# Designing a nanobody against a Vibrio YfiR family protein

The target is a YfiR family protein from an unclassified Vibrio: MSPGLSYANEREFAVKAGFIFNFARYSEGSWFNPNRSDRYTICSFNPQFVLTASKTLKNQKVKNRPVEVHLVSVKGIPNEICNSFYLTSINDSLIGKVVDNPKLSNTMLIGENKKFIQSGGHINLFITGGKVRFEVDANALASSGIKMSSKVLRLGRVVEGAVNNEKVNPSI

The starting nanobody, numbered sequentially rather than by an antibody scheme, is: QVQLVESGGGLVQAGGSLRLSCAASGFNIYLYSMAWYRQAPGKEREWVAAIEFIYDETKYADSVKGRFTISRDNAKNTVYLQMNSLKPEDTAVYYCYVDTFDKYWGQGTQVTVSA

In silico complex, binder last:
């Protein structure tokens, strides 16, 4: 029996890795300073994603720095520098630990849950009609020092993130 | 170093076919949108076809739609333009293009369609 990824799962992660890579390539800002970093690091909790994305993005660069994909644990995040973080759908219970983590305040946050943007995430991947699509909160990205190019924004749905119920109805 | 090398151009009679190739090096074509442009003598360079990094979605200029097909082979790191039902107005130098934040062009391949 093969212990590896199925062909369909591997192809889907390769496509998502390409999106995640291009989100970084088409962004500018303080979240990543190539003069002070030797690599662009994409972090994830999902080992199958890390394996596939490492193969897909081999020898690729962001701002002339090599891309690396790192497997991290929840307890490992405080010590790991992540330029992008991808929370796959199998880790949905960990949304709060990613979006509320001060160590990730200058990290591009990508998820796969309809609540991800409202919870404070930047980019949400989803599948419609067999194609990977995305929503993006450009204001949330800007708050993390990330200005995404209109070339990529026009390919996704630009949305507003968290609706603060205290702002709308603080009356108690 | 990003490099694009076109091949497959030539002289063909109207109604004929040609297949252009663009061999890429220095980057993985799967990760980028790529395009073909053409430039006839004395004309501005015009867009012909594109293949997007999203699902290999293809787009075509109206003048070539239904006659030309863009495709790619990731294993060969090569983009193709299949040109069918060629017309004299398709005569041009054809260029492969990629925008990796720097814009790269191939040197071009001549296509000449005789009446």
């Amino acid at each position: 029996m093969s212990p590896g990824l199925s062909y369909a799962n591997e192809r889907e992660f390769a496509v998502k890795a390409g999106f995640i890579f291009n989100f970084a390539r088409y962004s500018e800002g303080s979240w990543f300073n190539p003069n002070r970093s030797d690599r662009y690091t994409i972090c994830s909790f999902n080992p199958q994603f890390v394996l596939t994305a490492s193969k897909t993005l081999k020898n690729q660069k962001v701002k002339n720095r090599p891309v690396e994909v790192h497997l991290v644990s929840v307890k490992g995040i405080p010590n790991e520098i992540c330029n992008s973080f991808y929370l796959t759908s199998i880790n949905d219970s960990l949304i709060g630990k990613v979006v509320d983590n001060p160590k990730l305040s200058n990290t591009m946050l990508i998820g796969e849950n309809k609540k991800f943007i409202q919870s404070g995430g930047h980019i949400n991947l989803f599948i419609t009609g067999g194609k990977v699509r995305f929503e993006v909160d450009a204001n949330a990205l800007a708050s993390s020092g990330i200005k995404m190019s209109s070339k990529v924004l026009r390919l996704g749905r630009v949305v507003e993130g968290a609706v603060n119920n205290e702002k709308v109805n603080p009356s108690i | 170093q990003v490099q694009l090398v076109e091949s497959g151009g030539g002289l063909v009679q109207a109604g004929g076919s040609l297949r252009l190739s663009c061999a890429a090096s220095g980057f993985n074509i799967y990760l980028y949108s790529m395009a073909w442009y053409r430039q006839a003598p004395g004309k501005e360079r015009e867009w012909v076809a594109a293949i997007e990094f999203i699902y290999d979605e293809t787009k075509y200029a109206d003048s070539v739609k239904g006659r030309f097909t863009i495709s790619r082979d990731n294993a060969k790191n090569t983009v193709y333009l299949q040109m069918n039902s060629l017309k004299p107005e398709d005569t041009a130098v054809y260029y492969c293009y990629v925008d990796t934040f720097d814009k790269y062009w191939g040197q071009g391949t001549q296509v000449t369609v005789s009446a």

Every structure and outcome here comes from computer prediction, not from measurement.

## L31→H

Problem: Binder L31, in CDR1, rests against target L57 and Q60 and hydrogen-bonds to N22 through its backbone. Can histidine do the same job?

Solution: The variant is less likely to bind, by the model, and has no reliable docked position. A polar ring probably suits the greasy surface of L57 poorly. The starting design remains the template for further substitutions.

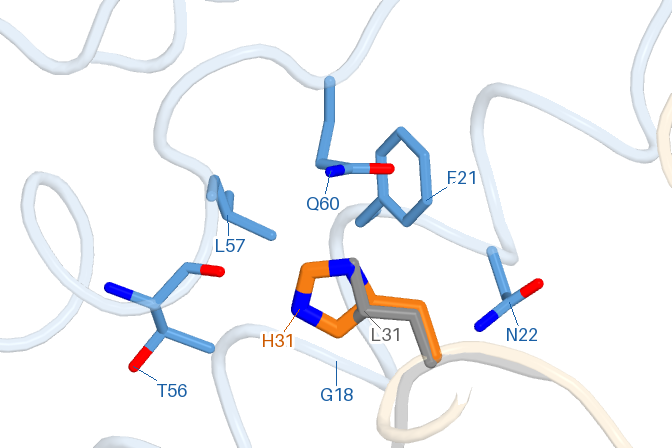
L31→H is overlaid on the earlier pose near N22, L57 and Q60, with the old side chain gray, the new one orange and target residues blue. Throughout, dashed lines are the polar contacts of just the one model drawn; the description keeps to bonds found in a majority of the models.

## F101→L

Problem: In CDR3, binder F101 only grazes target R25 and K63. What happens with the smaller leucine?

Solution: The predicted chance of binding is about the same. L101 lies against target K61, apparently trading one minor contact for another. The template keeps F101.

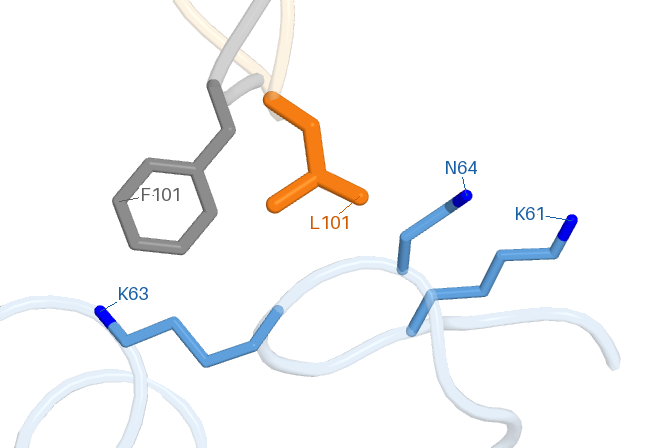
F101→L is shown near target K61, K63 and N64, with the old binder overlaid on the new pose.

## L31→F

Problem: Phenylalanine is hydrophobic like leucine, but larger. Does it suit binder L31's place beside target N22, L57 and Q60?

Solution: By the model, binding becomes less likely, and no convincing pose emerges. Since histidine also fares worse, the site may favor leucine's shape over a rigid ring. L31 stays.

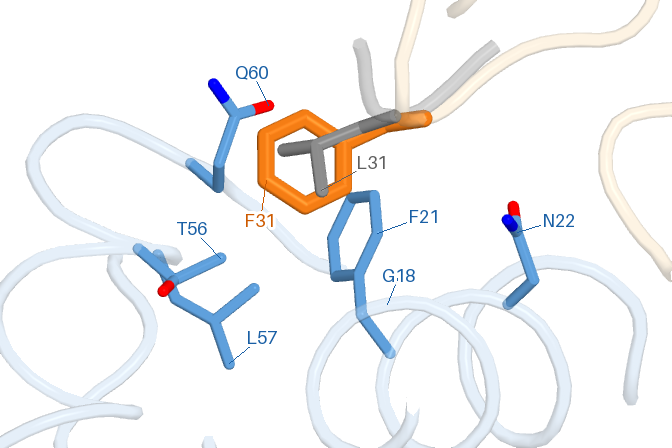
L31→F is shown among target F21, N22, L57 and Q60.

## F53→L

Problem: Binder F53, in CDR2, leans on target N22 and L155. Is leucine enough here?

Solution: The model rates this variant less likely to bind and cannot place it with confidence. A broad aromatic face may cover these target helices better than a branched chain. F53 stays.

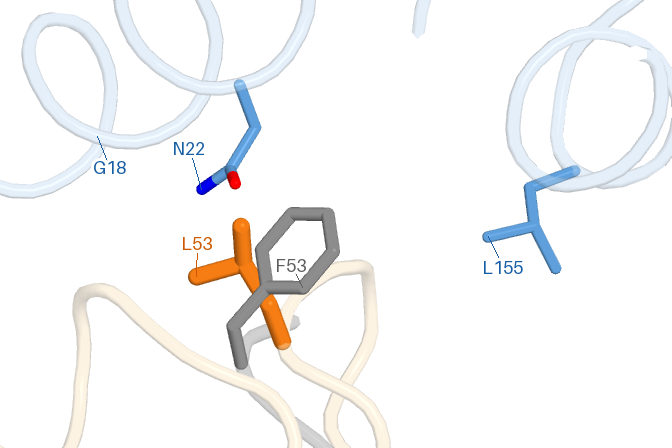
F53→L is shown beside target G18, N22 and L155.

## S33→D

Problem: Binder S33, in CDR1, has no consistent partner on the target. What does a negative charge do here?

Solution: The variant is more likely to bind, by the model. D33 forms a salt bridge with target K151, as does binder E52, while binder N28 gains a hydrogen bond to the backbone of target T56. Pairing acids with the lysine plausibly explains the gain. This variant becomes the template.

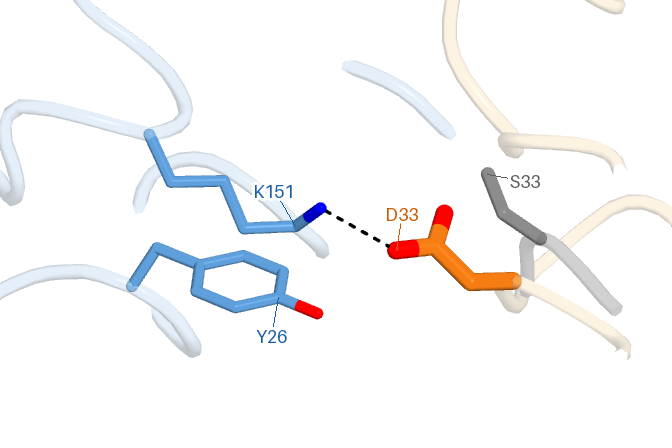
S33→D is shown near target Y26 and K151.

## F101→W

Problem: In this template, binder F101 lies against the target loop residues K63 and N64. Does a larger ring change anything?

Solution: The modelled likelihood of binding hardly moves. W101 touches the same residues, suggesting that this polar loop offers little reward for extra bulk. The template is unchanged.

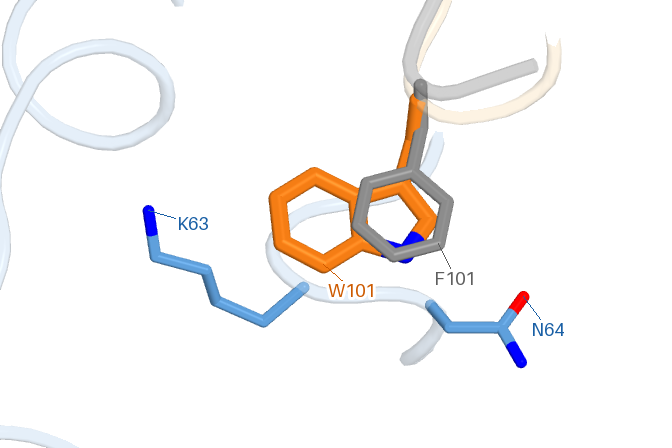
F101→W is shown beside target K63 and N64.

## I54→F

Problem: Binder I54, in CDR2, contacts the hydrophobic target residues F19 and L155. How does phenylalanine fare there?

Solution: Binding is far more likely, by the model. F54 keeps those contacts and reaches target N22, F23, Y26 and V152, apparently filling a largely hydrophobic pocket between helices. Binder F53 shifts from target Y26 toward G18 and F19, and binder N28 and Y30 lose touch with target T56. F54 is carried forward.

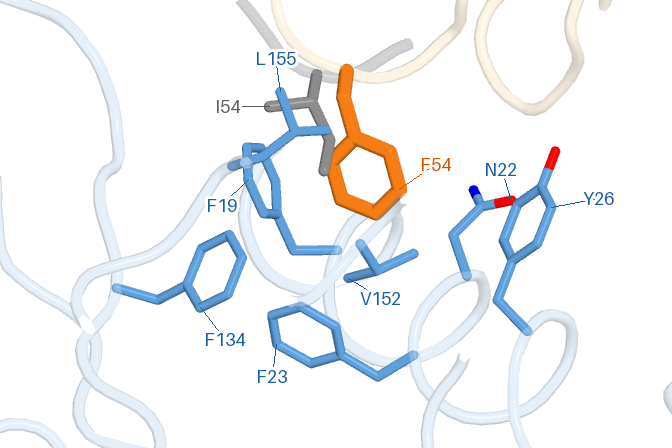
I54→F is shown among target F19, N22, F23, Y26, V152 and L155.

## F53→D

Problem: Binder F53 now covers target G18, F19 and N22. Can aspartate take its place?

Solution: The model finds the variant far less likely to bind and gives it no dependable pose. Aspartate removes the ring and probably forces a charge against a mostly nonpolar patch. The template keeps F53.

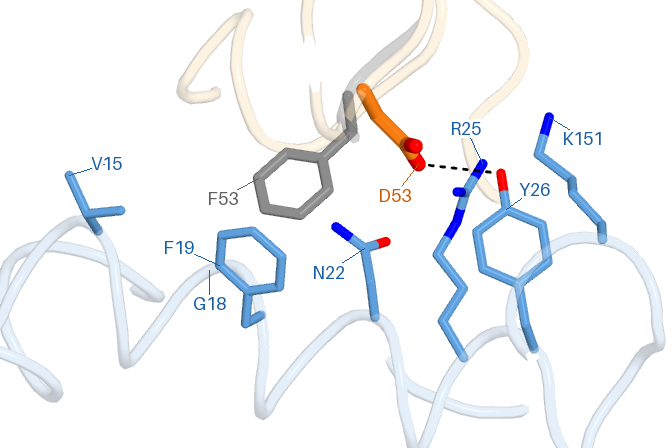
F53→D is shown near target G18, F19 and N22.

## Y55→G

Problem: Binder Y55, in CDR2, touches target F19 and hydrogen-bonds to the backbone of V132, in a strand. What if glycine removes its side chain?

Solution: The predicted likelihood of binding falls sharply. G55 makes no lasting contact, although binder F54 picks up target F134. Losing both the packing and the hydrogen bond is the likely cause, and glycine may also loosen the loop. Y55 stays.

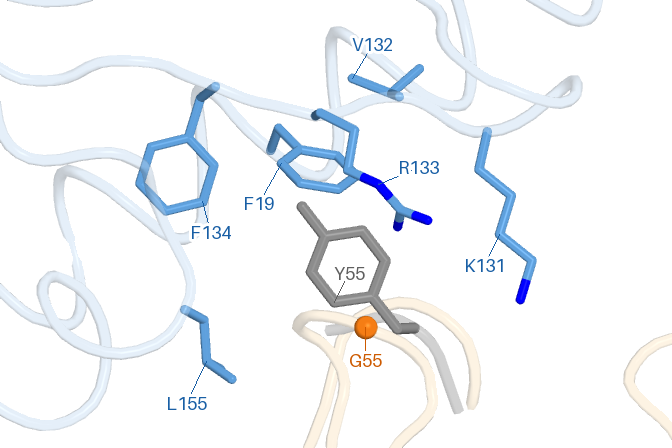
Y55→G is shown near target F19, V132 and F134.

## Y55→V

Problem: Can a small hydrophobic side chain stand in for binder Y55 against target F19 and V132?

Solution: This variant is less likely to bind, by the model. V55 touches target L155 instead. It seems too short to reach the strand, and its side chain cannot form a hydrogen bond. The template is retained.

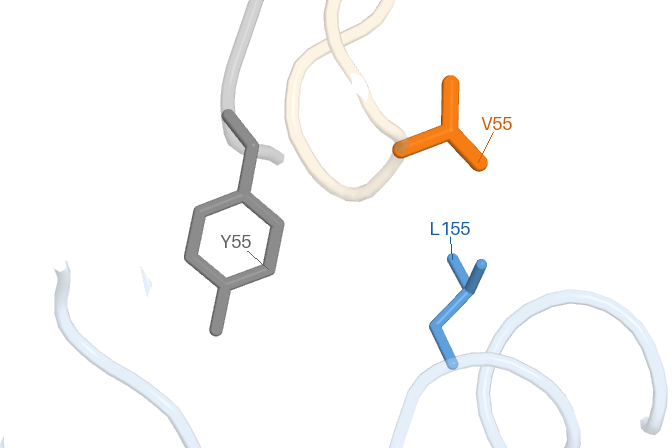
Y55→V is shown beside target L155, with the old binder overlaid on the new pose.

## F54→V

Problem: Binder F54 sits among target F19, N22, F23, Y26, V152 and L155. What follows from substituting valine?

Solution: By the model, the variant is much less likely to bind. V54 keeps only F19 and L155, as isoleucine did, presumably leaving the pocket underfilled. Binder D33 loses a hydrogen bond to target Y26, and new contacts with target T56 and K131 do not compensate. F54 stays.

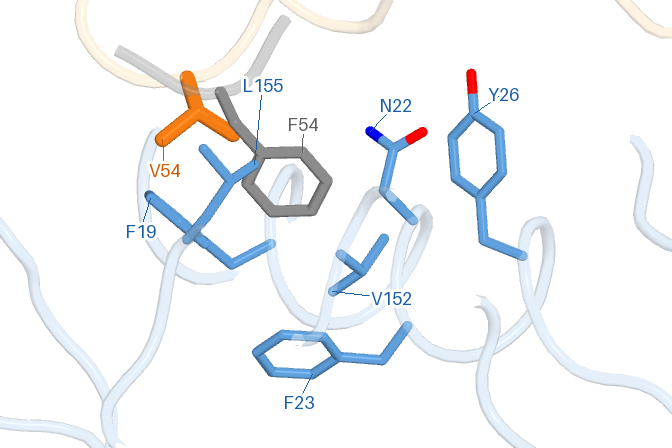
F54→V is shown among target F19, F23, Y26, V152 and L155.

## Y30→F and F101→D

Problem: Binder Y30, in CDR1, brushes target A14 and V15, while F101 lies against target K63 and N64. What happens when the first loses its hydroxyl and the second becomes an acid?

Solution: Together, the substitutions make binding more likely, by the model. F30 settles against V15, and D101 stays against K63 and N64 while hydrogen-bonding to their backbone. A nonpolar ring suits valine and a carboxylate suits backbone NH groups, but either substitution or both could be responsible. Both enter the template.

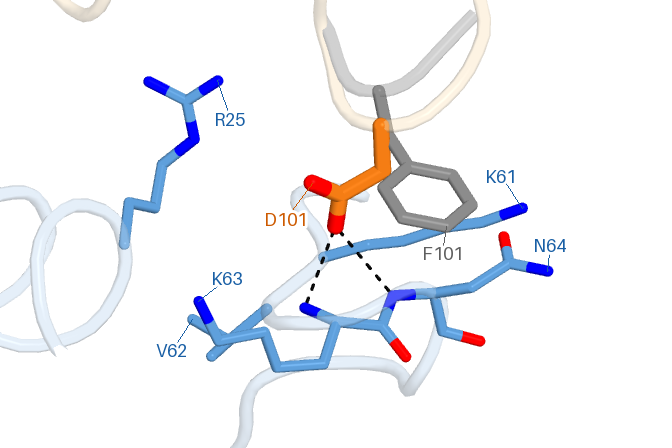
F101→D is shown near target R25, K63 and N64.

## F54→Y

Problem: Binder F54 occupies the pocket lined by target F19, F23, Y26 and V152. What does an added hydroxyl do?

Solution: The model judges the variant less likely to bind. Y54 hydrogen-bonds to the backbone of F19 but loses Y26, and binder K59 comes near the like-charged target R154. The new bond may not repay the cost of burying a polar group. The template keeps F54.

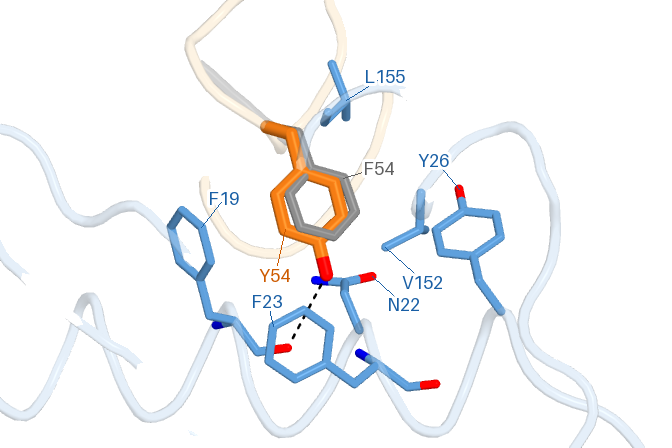
F54→Y is shown among target F19, F23, Y26 and V152.

## F53→W and Y55→W

Problem: Binder F53 covers target G18, F19 and N22, and Y55 links target F19 to the V132 backbone. How does tryptophan fare at both positions?

Solution: The variant is about as likely to bind as the template, by the model. W53 touches target F19, N22, Y26 and L155, while W55 preserves tyrosine's contacts and adds K131. Binder D101 gains a salt bridge to target R25, but the bonds from binder D33 to target Y26 and from binder E52 to target K151 disappear. Gains and losses may cancel, and neither substitution is carried forward.

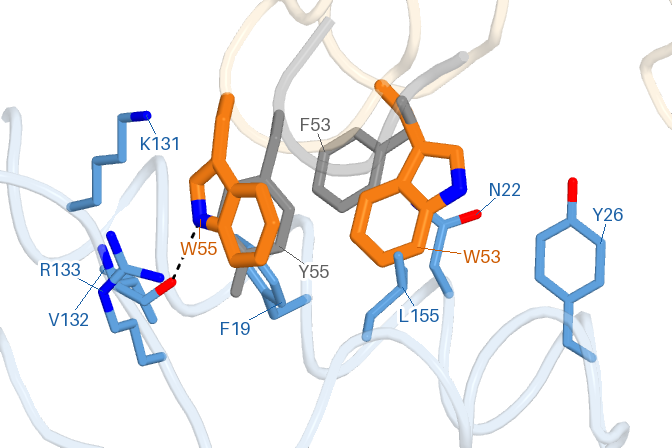
F53→W and Y55→W are shown near target F19, N22, Y26, K131 and V132.

## Y55→E

Problem: Binder Y55 contacts target F19 and V132, close to the basic K131 and R133. Does glutamate suit this spot?

Solution: Binding is predicted to be less likely. E55 touches target L155 and forms no salt bridge, while binder K59 nears target R154. Glutamate probably cannot replace the ring or its bond to the strand. Y55 stays.

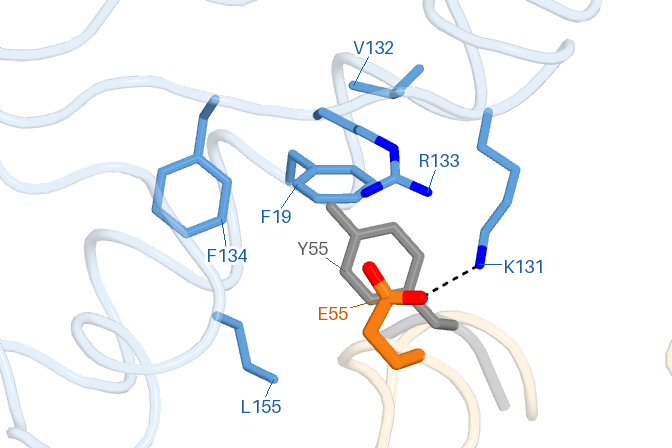
Y55→E is shown near target F19, K131, R133 and L155.

## Y55→L

Problem: Leucine offers more hydrophobic bulk than valine. Can it replace binder Y55 at target F19 and V132?

Solution: By the model, this variant is less likely to bind. L55 rests against target R133 and makes neither of tyrosine's contacts, so hydrophobic bulk alone seems insufficient. Binder D101 trades its bond to the target N64 backbone for a salt bridge with R25. The template is unchanged.

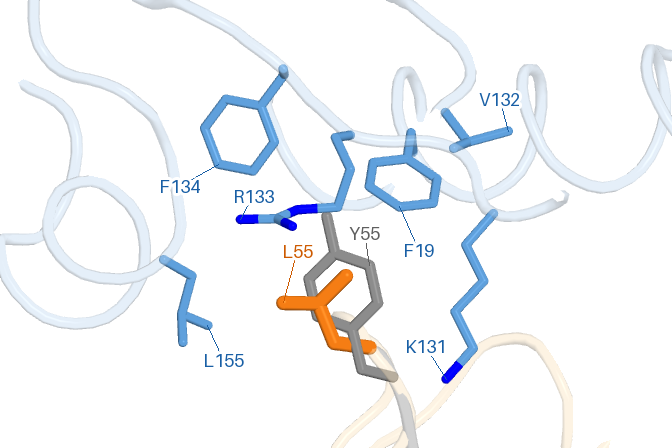
Y55→L is shown near target F19, V132 and R133.

## Y55→V with F30 and D101 present

Problem: Binder Y55 still contacts target F19 and V132. Does valine behave differently now that the template carries F30 and D101?

Solution: The model again makes the variant less likely to bind. V55 touches target L155, and binder D33, E52 and D101 lose bonds to target Y26, K151 and K63, respectively, although D101 gains R25. The repeated outcome suggests that the loss stems from position 55 itself. Y55 stays.

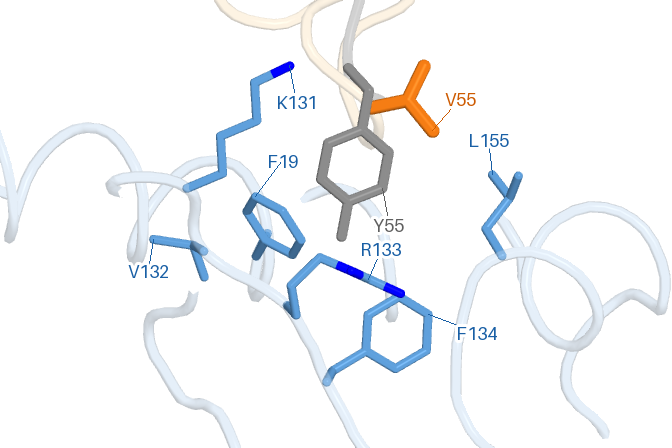
Y55→V is shown near target F19, V132 and L155.

## What this target favors

The best design carries Y30→F, S33→D, I54→F and F101→D. By the model, it is far more likely to bind than the starting nanobody, and its interface is confidently predicted.

Its sequence is: QVQLVESGGGLVQAGGSLRLSCAASGFNIFLYDMAWYRQAPGKEREWVAAIEFFYDETKYADSVKGRFTISRDNAKNTVYLQMNSLKPEDTAVYYCYVDTDDKYWGQGTQVTVSA

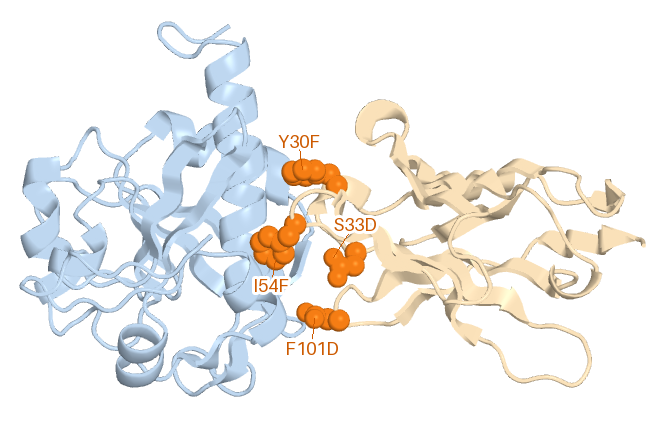
The final complex shows the target in pale blue, the binder in pale orange and the substituted side chains as orange spheres.

The predictions favor an aromatic cluster in CDR2. Binder position 54 does best with phenylalanine in the pocket formed by target F19, F23, Y26, V152 and L155. Position 53 favors a ring over target G18, F19 and N22, and position 55 an aromatic side chain that can hydrogen-bond to the V132 backbone. Tryptophans at 53 and 55 are tolerated together, without a predicted gain.

Around this core, the model favors binder L31 against target F21, L57 and Q60, and the acids D33 and E52 beside target K151. Binder Y32, never varied, contacts target F21, R25 and Q60. Binder F30 against target V15 and D101 at the K63–N64 loop are supported only as a pair.

The predictions argue against rings at binder position 31, leucine or aspartate at 53, smaller side chains or an added hydroxyl at 54, and non-aromatic residues at 55.